A serine lying beside a histidine, a pairing typical of this enzyme family, distinguished the binding site on the target, a bacterial serine protease. Around it lay a short hydrophobic strand and several arginine-rich loops.

Target sequence: MSALLAVEESIPHLARIADQLRQVTVEIRSPGGTGVGAGILWAPDLVVTNAHVARGSCVGVGLADERWIEAHLVVADRRMDLALFRIPRCGVAPAALGDSDTLRVGALVVALGHPLGLRRTLTAGVVHALGPARPGGRRFIHADVRLAPGNSGGPLADTAGQVVGMNTMIAGGLALAIPINDVGRFVASATASTT

Starting minibinder of 79 residues: DAAVERLAELLERVRPEDVDDDFLDRVPGLDPFEISEAAERLLERNGLDPDEFIDYENFEGMLAGMRRAVRAVRRRRAA

The two are predicted to dock like this:
């Protein structure tokens, strides 16, 4: 088995992961916001994103199939930088979630955002560090992937296509992502109080 | 929470050039979004729009925005 053949076999795998992530990455447009961001389709009727991306009680959500739907705020937590929105059931399978507590430094990760409808970009790299962005703070994923302003709120995934984090900002030249288990606790808390 | 309020109060009293990592270490345990919340409290209390100052996409840009916020607040209070 030549090294060239092994490379060719890995390329379709990354493209497959990108296609899977693209289906669960939404574009977020806030009515009064200054920019465009991304979000993650968490359930057939739920989208999660950064609180700084989605401001207000109602935002536009762009699905991968180019539908635009209205989303209504369930809860936002600005200290966690998370916001949960309800949408009409969209008929799209939600994101496959990984376990961010098992993620290790050196793991391969891919990021996808929806900065613009015509530019859906995939970037890949490694987990550089796991820990707080500042001493004493909460834990983040620090990844050596290239992020741009449209990537915030979108998924960071492992090589199995499972979402392990939510991209949120750049710090020290590295991507900073909220661990997906923290996002899961936020969503679980928000939906438990409403049911 | 008390730490976020303590940082907001400190930001009211400092010079813009003093806002750096050493300054932020005086209020340990805050992450970037808690730091941005403190800057938002400062701006809103002084009738200024956080969106004109705070960079939520880049931490180094957020520090620069906080310095601009401190400067703007001092100008409003001097007027």
């Amino acid at each position: 088995m030549s090294a060239l053949l092994a490379v060719e076999e890995s390329i379709p795998h990354l493209a497959r992961i990108a296609d899977q992530l693209r289906q669960v990455t939404v574009e977020i447009r806030s009515p009064g916001g200054t920019g465009v961001g991304a979000g993650i389709l968490w359930a057939p009727d739920l989208v999660v994103t950064n609180a700084h991306v989605a401001r207000g009680s109602c935002v536009g959500v762009g699905l991968a199939d180019e539908r635009w739907i209205e989303a209504h705020l369930v809860v936002a937590d600005r200290r966690m930088d998370l916001a949960l929105f309800r949408i009409p059931r969209c008929g799209v399978a939600p994101a496959a979630l990984g376990d961010s507590d098992t993620l290790r430094v050196g793991a391969l990760v891919v990021a996808l955002g929806h900065p613009l409808g015509l530019r859906r970009t995939l970037t890949a790299g490694v987990v550089h560090a796991l820990g707080p962005a500042r001493p004493g703070g909460r834990r983040f994923i620090h990844a050596d992937v290239r992020l741009a302003p449209g990537n915030s709120g979108g998924p960071l995934a492992d090589t199995a296509g499972q979402v392990v984090g939510m991209n949120t900002m750049i710090a020290g030249g590295l991507a900073l992502a909220i661990p997906i288990n923290d996002v899961g606790r936020f969503v679980a808390s928000a939906t438990a109080s409403t049911t | 929470d008390a730490a976020v309020e303590r940082l907001a109060e400190l930001l009211e009293r400092v010079r813009p050039e003093d806002v750096d990592d050493d300054f932020l270490d005086r209020v340990p345990g805050l992450d970037p979004f808690e730091i941005s919340e403190a800057a938002e409290r400062l701006l809103e209390r002084n009738g200024l729009d956080p969106d004109e100052f705070i960079d939520y996409e880049n931490f180094e840009g957020m520090l620069a925005g906080m310095r601009r916020a401190v400067r703007a607040v001092r100008r409003r209070r001097a007027a």

All structures and binding outcomes described here were computed, and none was measured. Each step applied one or two replacements to the best design so far, termed the reference, and was judged against it.

## Step 1: D25N

The predicted consequence of D25N for complex formation was a large loss. Asp25, in the binder's second helix, had formed a salt bridge with target Arg134. Removing the charge may have weakened this attachment, but the variant could not be placed reliably, and the starting design remained the reference.

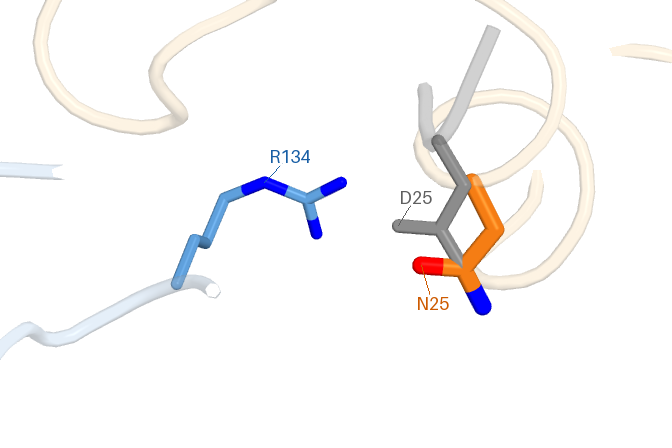
D25N overlaid on the earlier pose near target Arg134, with the old side chain gray, the new one orange and target residues blue. In every panel, a dashed line is a polar contact in that particular model; the text counts only contacts that most of the models share.

## Step 2: D25N+F33P

It was D25N+F33P that came next: predicted binding improved greatly, and this design became the reference. Binder Asn25 hydrogen-bonded to target Arg134 in place of the salt bridge. In the binder's third helix, Phe33 had rested against target Asp81, Phe140, Thr168 and Met169, whereas Pro33 touched only Asp81. Binder Asp31 gained a hydrogen bond to the backbone of target Arg138, and binder Glu37 lost its packing against target Arg79.

Since D25N alone had been unfavorable, the proline made the difference in this background. It may have stabilized the start of the helix or relieved crowding.

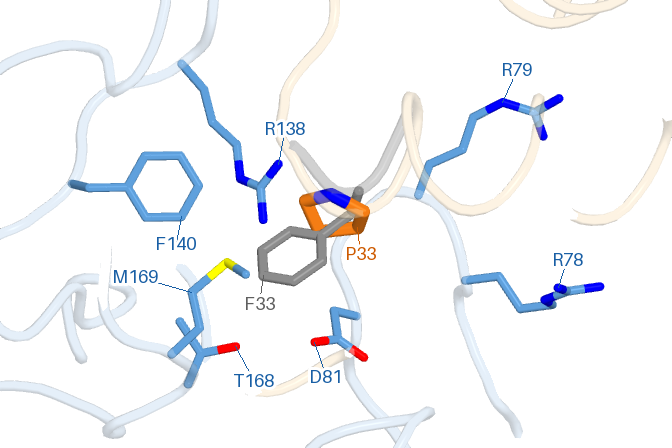
F33P among target Asp81, Arg138, Phe140, Thr168 and Met169.

## Step 3: L24E+E57L

The mutant L24E+E57L was predicted to be strongly affinity-reducing. Leu24, in the binder's second helix, had lain against target Arg134. Glu57, in a binder loop, had hydrogen-bonded to target His52 and Ser152, touched Pro149 and paired its backbone with that of Ile170. No dependable complex emerged, and this step alone could not apportion the loss.

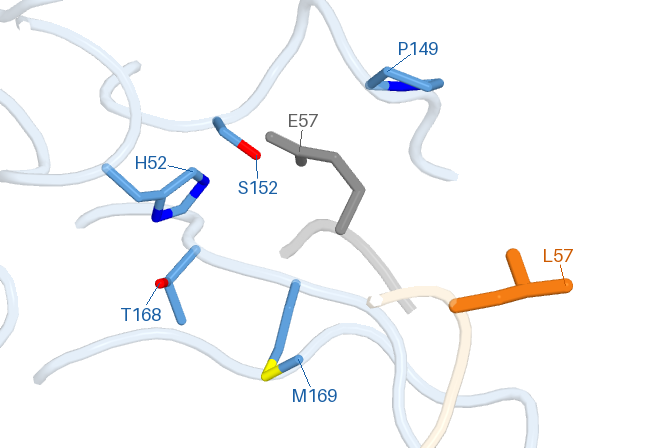
E57L superimposed on the earlier pose, with target His52, Pro149 and Ser152.

## Step 4: E37Q

Modeling suggested that, upon E37Q, the binder retained about the same affinity. Glu37, in its third helix, had only grazed target Arg78 and Arg79. Gln37 lay against Arg78 and hydrogen-bonded to its backbone, while the backbone of binder Leu30 gained a bond to target Arg134. These added contacts brought no clear advantage, and the replacement was not retained.

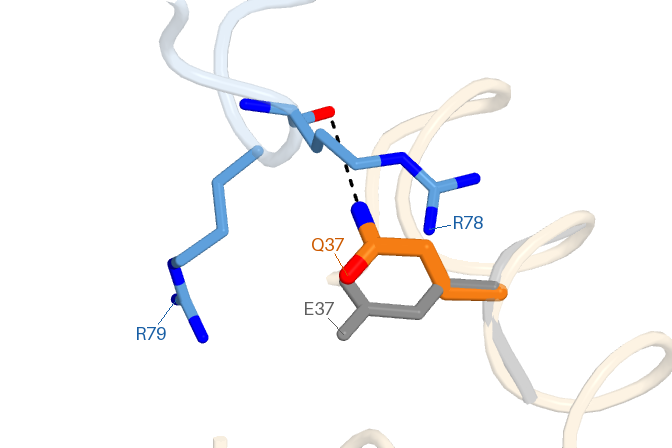
E37Q beside target Arg78 and Arg79.

## Step 5: D31Y

For D31Y, the computed effect on complex formation was a large loss. Asp31, in the loop before the binder's third helix, had nestled against target Gly137, Arg138 and Phe140, holding Arg138 through a salt bridge and a hydrogen bond to its backbone. A bulky, neutral tyrosine probably could not reproduce this arrangement, although the variant's position was uncertain.

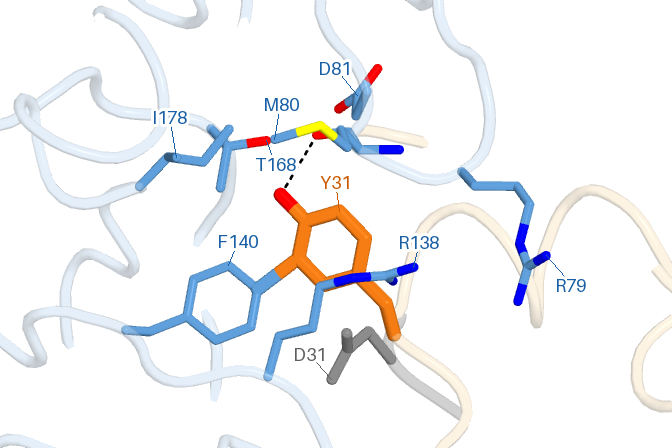
D31Y with target Arg79, Asp81, Arg138 and Phe140.

## Step 6: D1F+D51K

When D1F+D51K was examined, predicted binding worsened sharply. The binder's loop residues Asp1 and Asp51 had formed salt bridges with target Arg79 and Arg55, respectively. The binder now sat differently, with Phe1 just brushing target Arg146 and Lys51 making no consistent contact. Losing the bridges plausibly caused the shift, but neither replacement was tested alone.

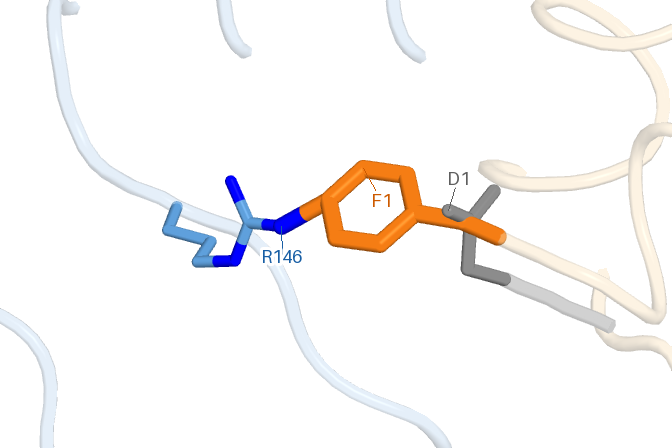
D1F near target Arg146, with the old binder superimposed on the new pose.

## Step 7: E34W+E57M

The calculations classed E34W+E57M as strongly affinity-reducing. In the binder's third helix, Trp34 kept the glutamate's packing against target Arg79 and added a hydrogen bond to its backbone. Binder Met57 lay against target Pro149 and Ile170 and kept the backbone pairing, but no longer engaged His52 or Ser152. That loss was a likely cause, though a cost from the tryptophan could not be excluded.

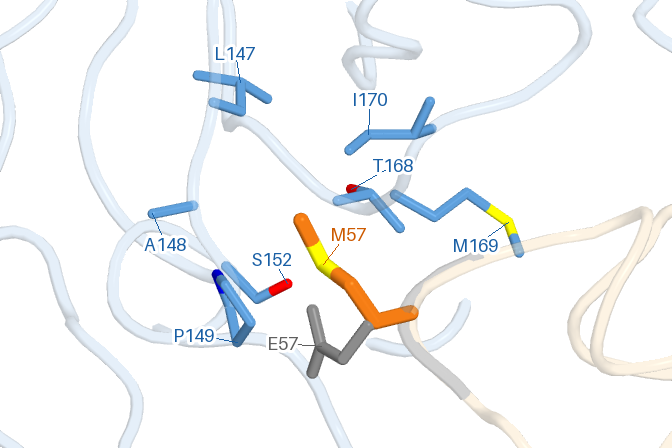
E57M alongside target Pro149, Ser152, Met169 and Ile170.

## Step 8: P32K

Modeling indicated that, with P32K, the binder lost much of its affinity. Pro32, at the start of its third helix, had fitted against target Ala133 and Met169. The variant had no reliable placement. A flexible, charged lysine presumably suited this nonpolar patch less well than the compact ring.

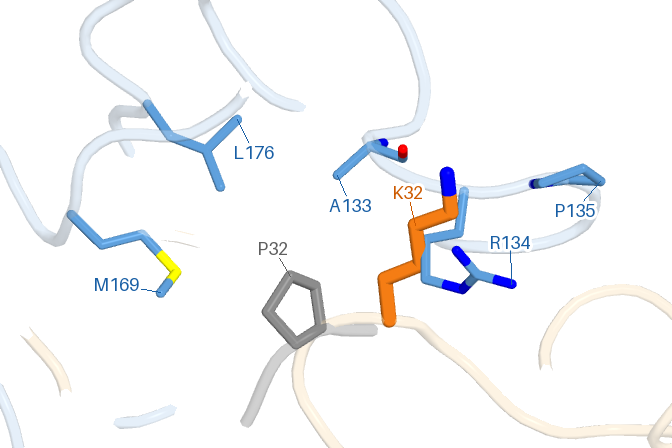
P32K overlaid on the earlier pose, with target Ala133, Arg134 and Met169.

## Step 9: L30E

The expected consequence of L30E for complex formation was a loss. Leu30, in a binder loop, had made only marginal contact with target Arg134. The Glu30 backbone hydrogen-bonded to that arginine, but binder Leu24 and Asn25 both lost their hold on it. The added acid formed no salt bridge, and the exchange apparently cost more than it supplied.

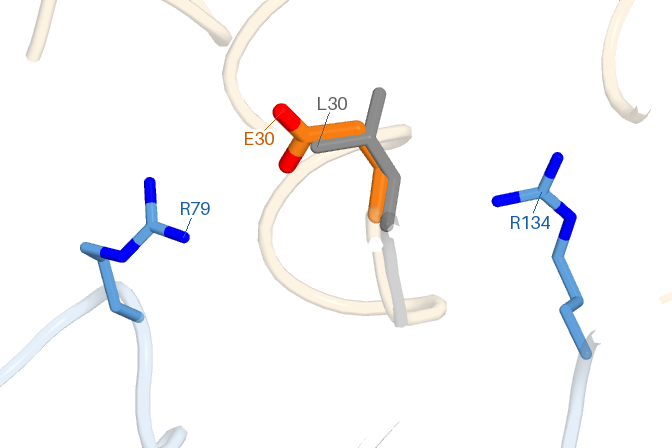
L30E with target Arg79 and Arg134.

## Step 10: F59R

With F59R, predicted binding worsened greatly. Phe59, in the binder's fourth helix, had leaned on target Arg134 and Ala171 while its backbone hydrogen-bonded to that of Ile170. No trustworthy arrangement was found for the variant. Placing a positive charge on a largely nonpolar surface, close to a target arginine, was a plausible cause.

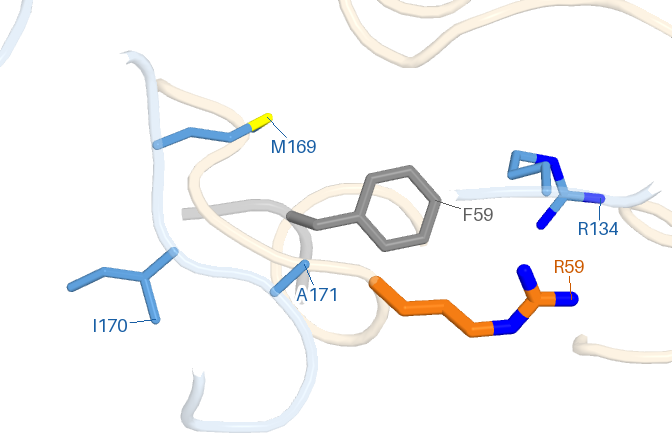
F59R superimposed on the earlier pose, with target Arg134, Met169, Ile170 and Ala171.

## Step 11: P28Y

The mutant P28Y was computed to be strongly affinity-reducing. Pro28, in a binder loop, had scarcely touched target Pro135, and the variant could not be positioned with confidence. The contacts did not explain so large an effect; the proline may have helped to shape the loop.

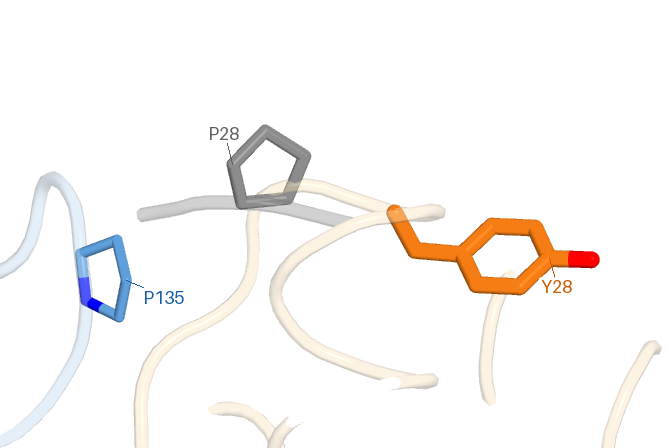
P28Y overlaid on the earlier pose beside target Pro135.

## Step 12: D21W+D51K

Upon D21W+D51K, modeling suggested, the binder lost a great deal of affinity. Asp21 in its second helix and Asp51 in a loop had formed salt bridges with target Arg134 and Arg55, respectively. The variant yielded no dependable complex. As in step 6, which shared D51K, removing acids probably spoiled the charge match, but the individual contributions remained unresolved.

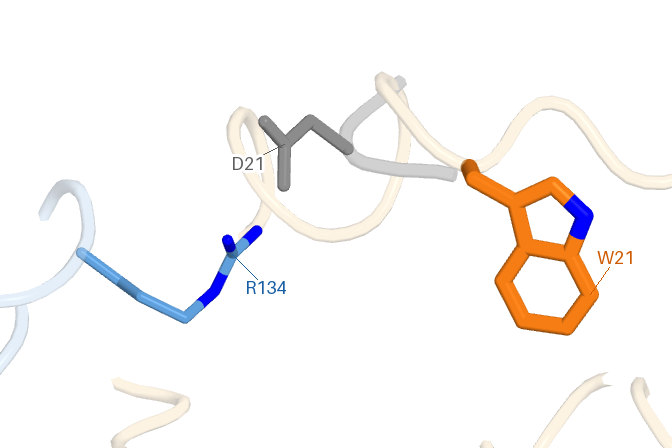
D21W laid over the earlier pose near target Arg134.

## Step 13: F59V

For complex formation, F59V brought a predicted loss. Binder Val59 preserved the backbone bond to target Ile170 and the contact with Ala171, but touched Met169 instead of Arg134. The penalty was milder than with arginine, suggesting that a nonpolar side chain met part of the requirement and that the aromatic ring's reach also mattered.

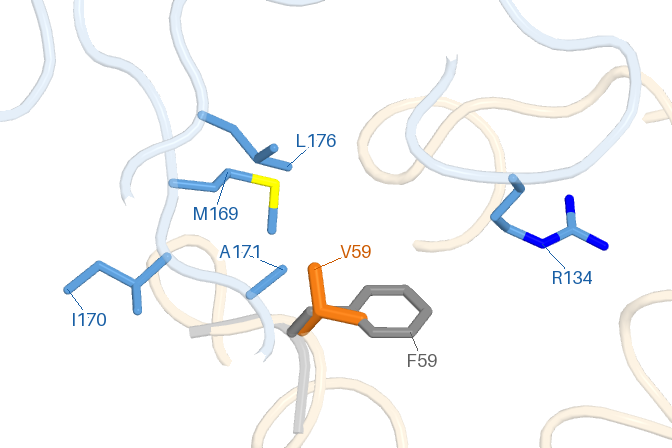
F59V among target Arg134, Met169, Ile170, Ala171 and Leu176.

## Step 14: E57R

It was E57R that followed: computed binding worsened severely. Binder Arg57 kept the contact with target Pro149 and the backbone bond to Ile170, but lost the glutamate's hydrogen bonds to His52 and Ser152. Backbone pairing thus seemed insufficient, and the reversed charge may have added to the cost.

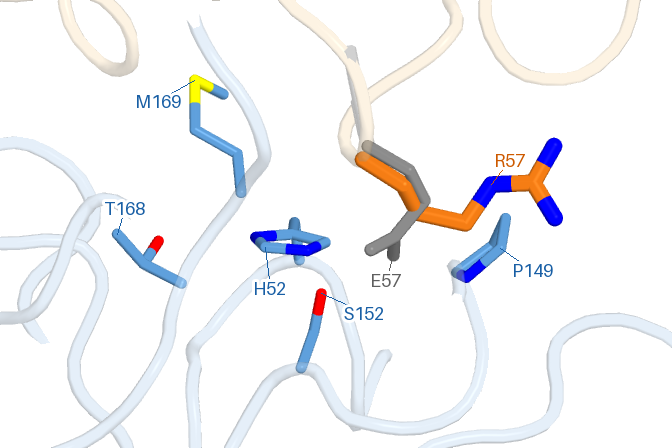
E57R with target His52, Pro149 and Ser152.

## Step 15: E57L

On its own, E57L was classed by the predictions as strongly affinity-reducing. Binder Leu57 merely skimmed target Met169, having lost the contacts with His52, Ser152 and Pro149 and even the backbone bond to Ile170. A branched, nonpolar side chain appeared ill suited to this partly polar pocket. This replacement could have sufficed for the loss in step 3, leaving the effect of L24E unknown.

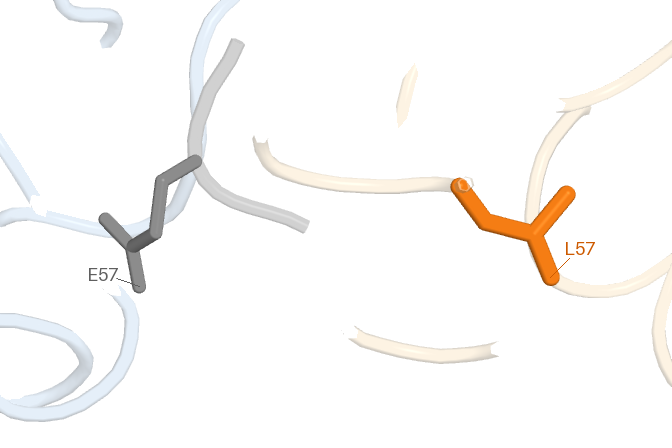
E57L with the old binder superimposed on the new pose and no target residue near enough to be drawn.

## Step 16: E37R+E57A

Modeling suggested that E37R+E57A lowered the binder's affinity. Binder Arg37 settled against target Arg78, which the glutamate had hardly touched, but brought a like charge close to target Arg79, and binder Glu34 lost its packing there. Binder Ala57 kept the contacts with target Pro149 and Ile170 without reaching His52 or Ser152. Either replacement could have contributed, and the contacts did not explain why the loss was milder than with earlier changes at position 57.

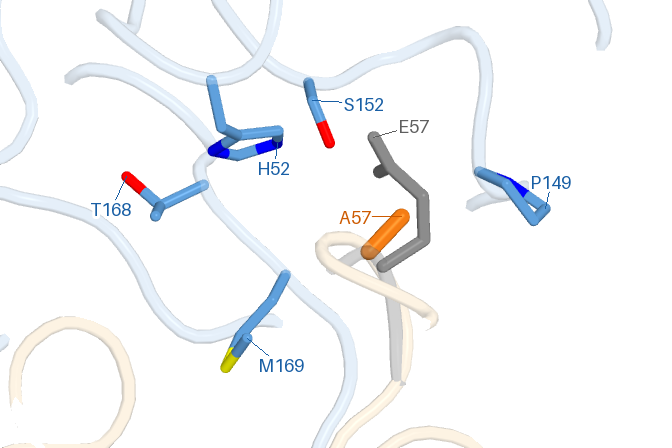
E57A near target His52, Pro149 and Ser152.

## Step 17: D31W

The modeled consequence of D31W for complex formation was a large loss. Binder Trp31 spread across target Arg79, Met80, Asp81, Arg138, Phe140 and Ile178 and hydrogen-bonded to the Arg79 backbone, but gave up the aspartate's salt bridge and hydrogen bond to Arg138. Together with D31Y, this suggested that aromatic bulk could not substitute for a small, well-placed acid.

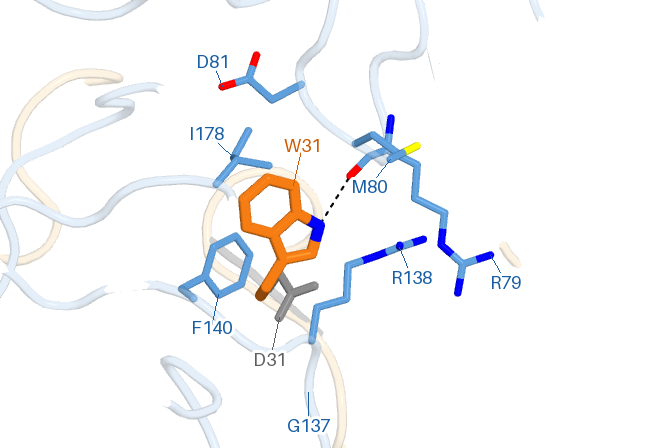
D31W amid target Arg79, Met80, Asp81, Arg138, Phe140 and Ile178.

## Step 18: E57Y

When E57Y was examined, predicted binding improved, and the variant became the reference. Binder Tyr57 exchanged the glutamate's hydrogen bonds to target His52 and Ser152 for packing against both, kept the Pro149 and Ile170 contacts, and hydrogen-bonded to the backbone of target Val36. The backbones of binder Leu30 and Tyr56 also gained bonds to target Arg134 and His52, respectively.

A negative charge was therefore dispensable here. Unlike the other replacements at this position, tyrosine stayed engaged with the histidine and serine, its ring probably filling the pocket while its hydroxyl found a polar partner.

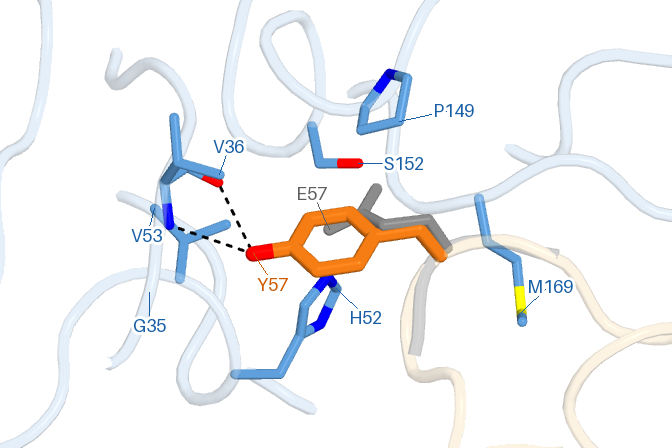
E57Y among target Val36, His52, Pro149 and Ser152.

## The resulting design and the target's preferences

The best design overall carried D25N+F33P+E57Y. It was predicted to bind far better than the starting design, and its interface was modeled with confidence.

Final sequence: DAAVERLAELLERVRPEDVDDDFLNRVPGLDPPEISEAAERLLERNGLDPDEFIDYYNFEGMLAGMRRAVRAVRRRRAA

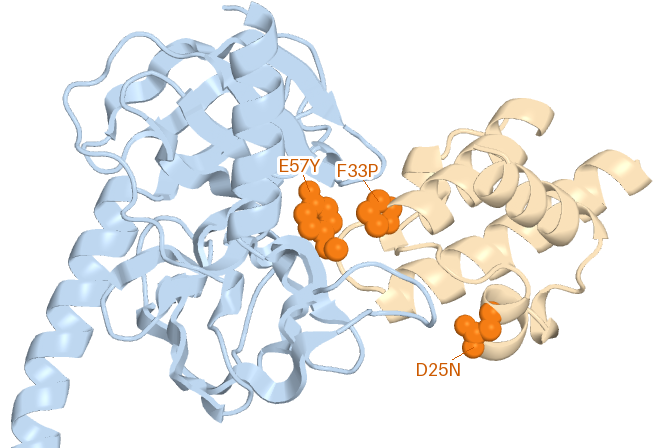
The whole final complex, with the target pale blue, the binder pale orange and the side chains that differ from the start shown as orange spheres.

The predictions favored a binder anchored in two regions. In the first, binder position 57 needed to engage target His52 and Ser152 while pairing its backbone with Ile170. Tyrosine served best and glutamate next; leucine and arginine fared poorly, as did paired replacements that included methionine or alanine. Nearby, binder position 59 favored phenylalanine over valine, and especially over arginine, against target Ala171.

In the second region, the predictions favored a small acid at binder position 31, facing target Arg138, within a proline-rich segment. This comprised binder Pro28 in the loop, Pro32 against target Ala133 and Met169, and Pro33 against target Asp81. Binder Asn25 was acceptable alongside Pro33 but showed no benefit of its own.

Around these anchors, the predictions favored keeping the binder's acids opposite target Arg55, Arg79 and Arg134, although much of that evidence came from paired replacements, and an extra acid at binder position 30 was detrimental. Every variant that introduced lysine or arginine lost predicted affinity. The changes to avoid were thus added positive charge, removal of the segment's prolines, and bulky aromatic side chains in place of binder Asp31.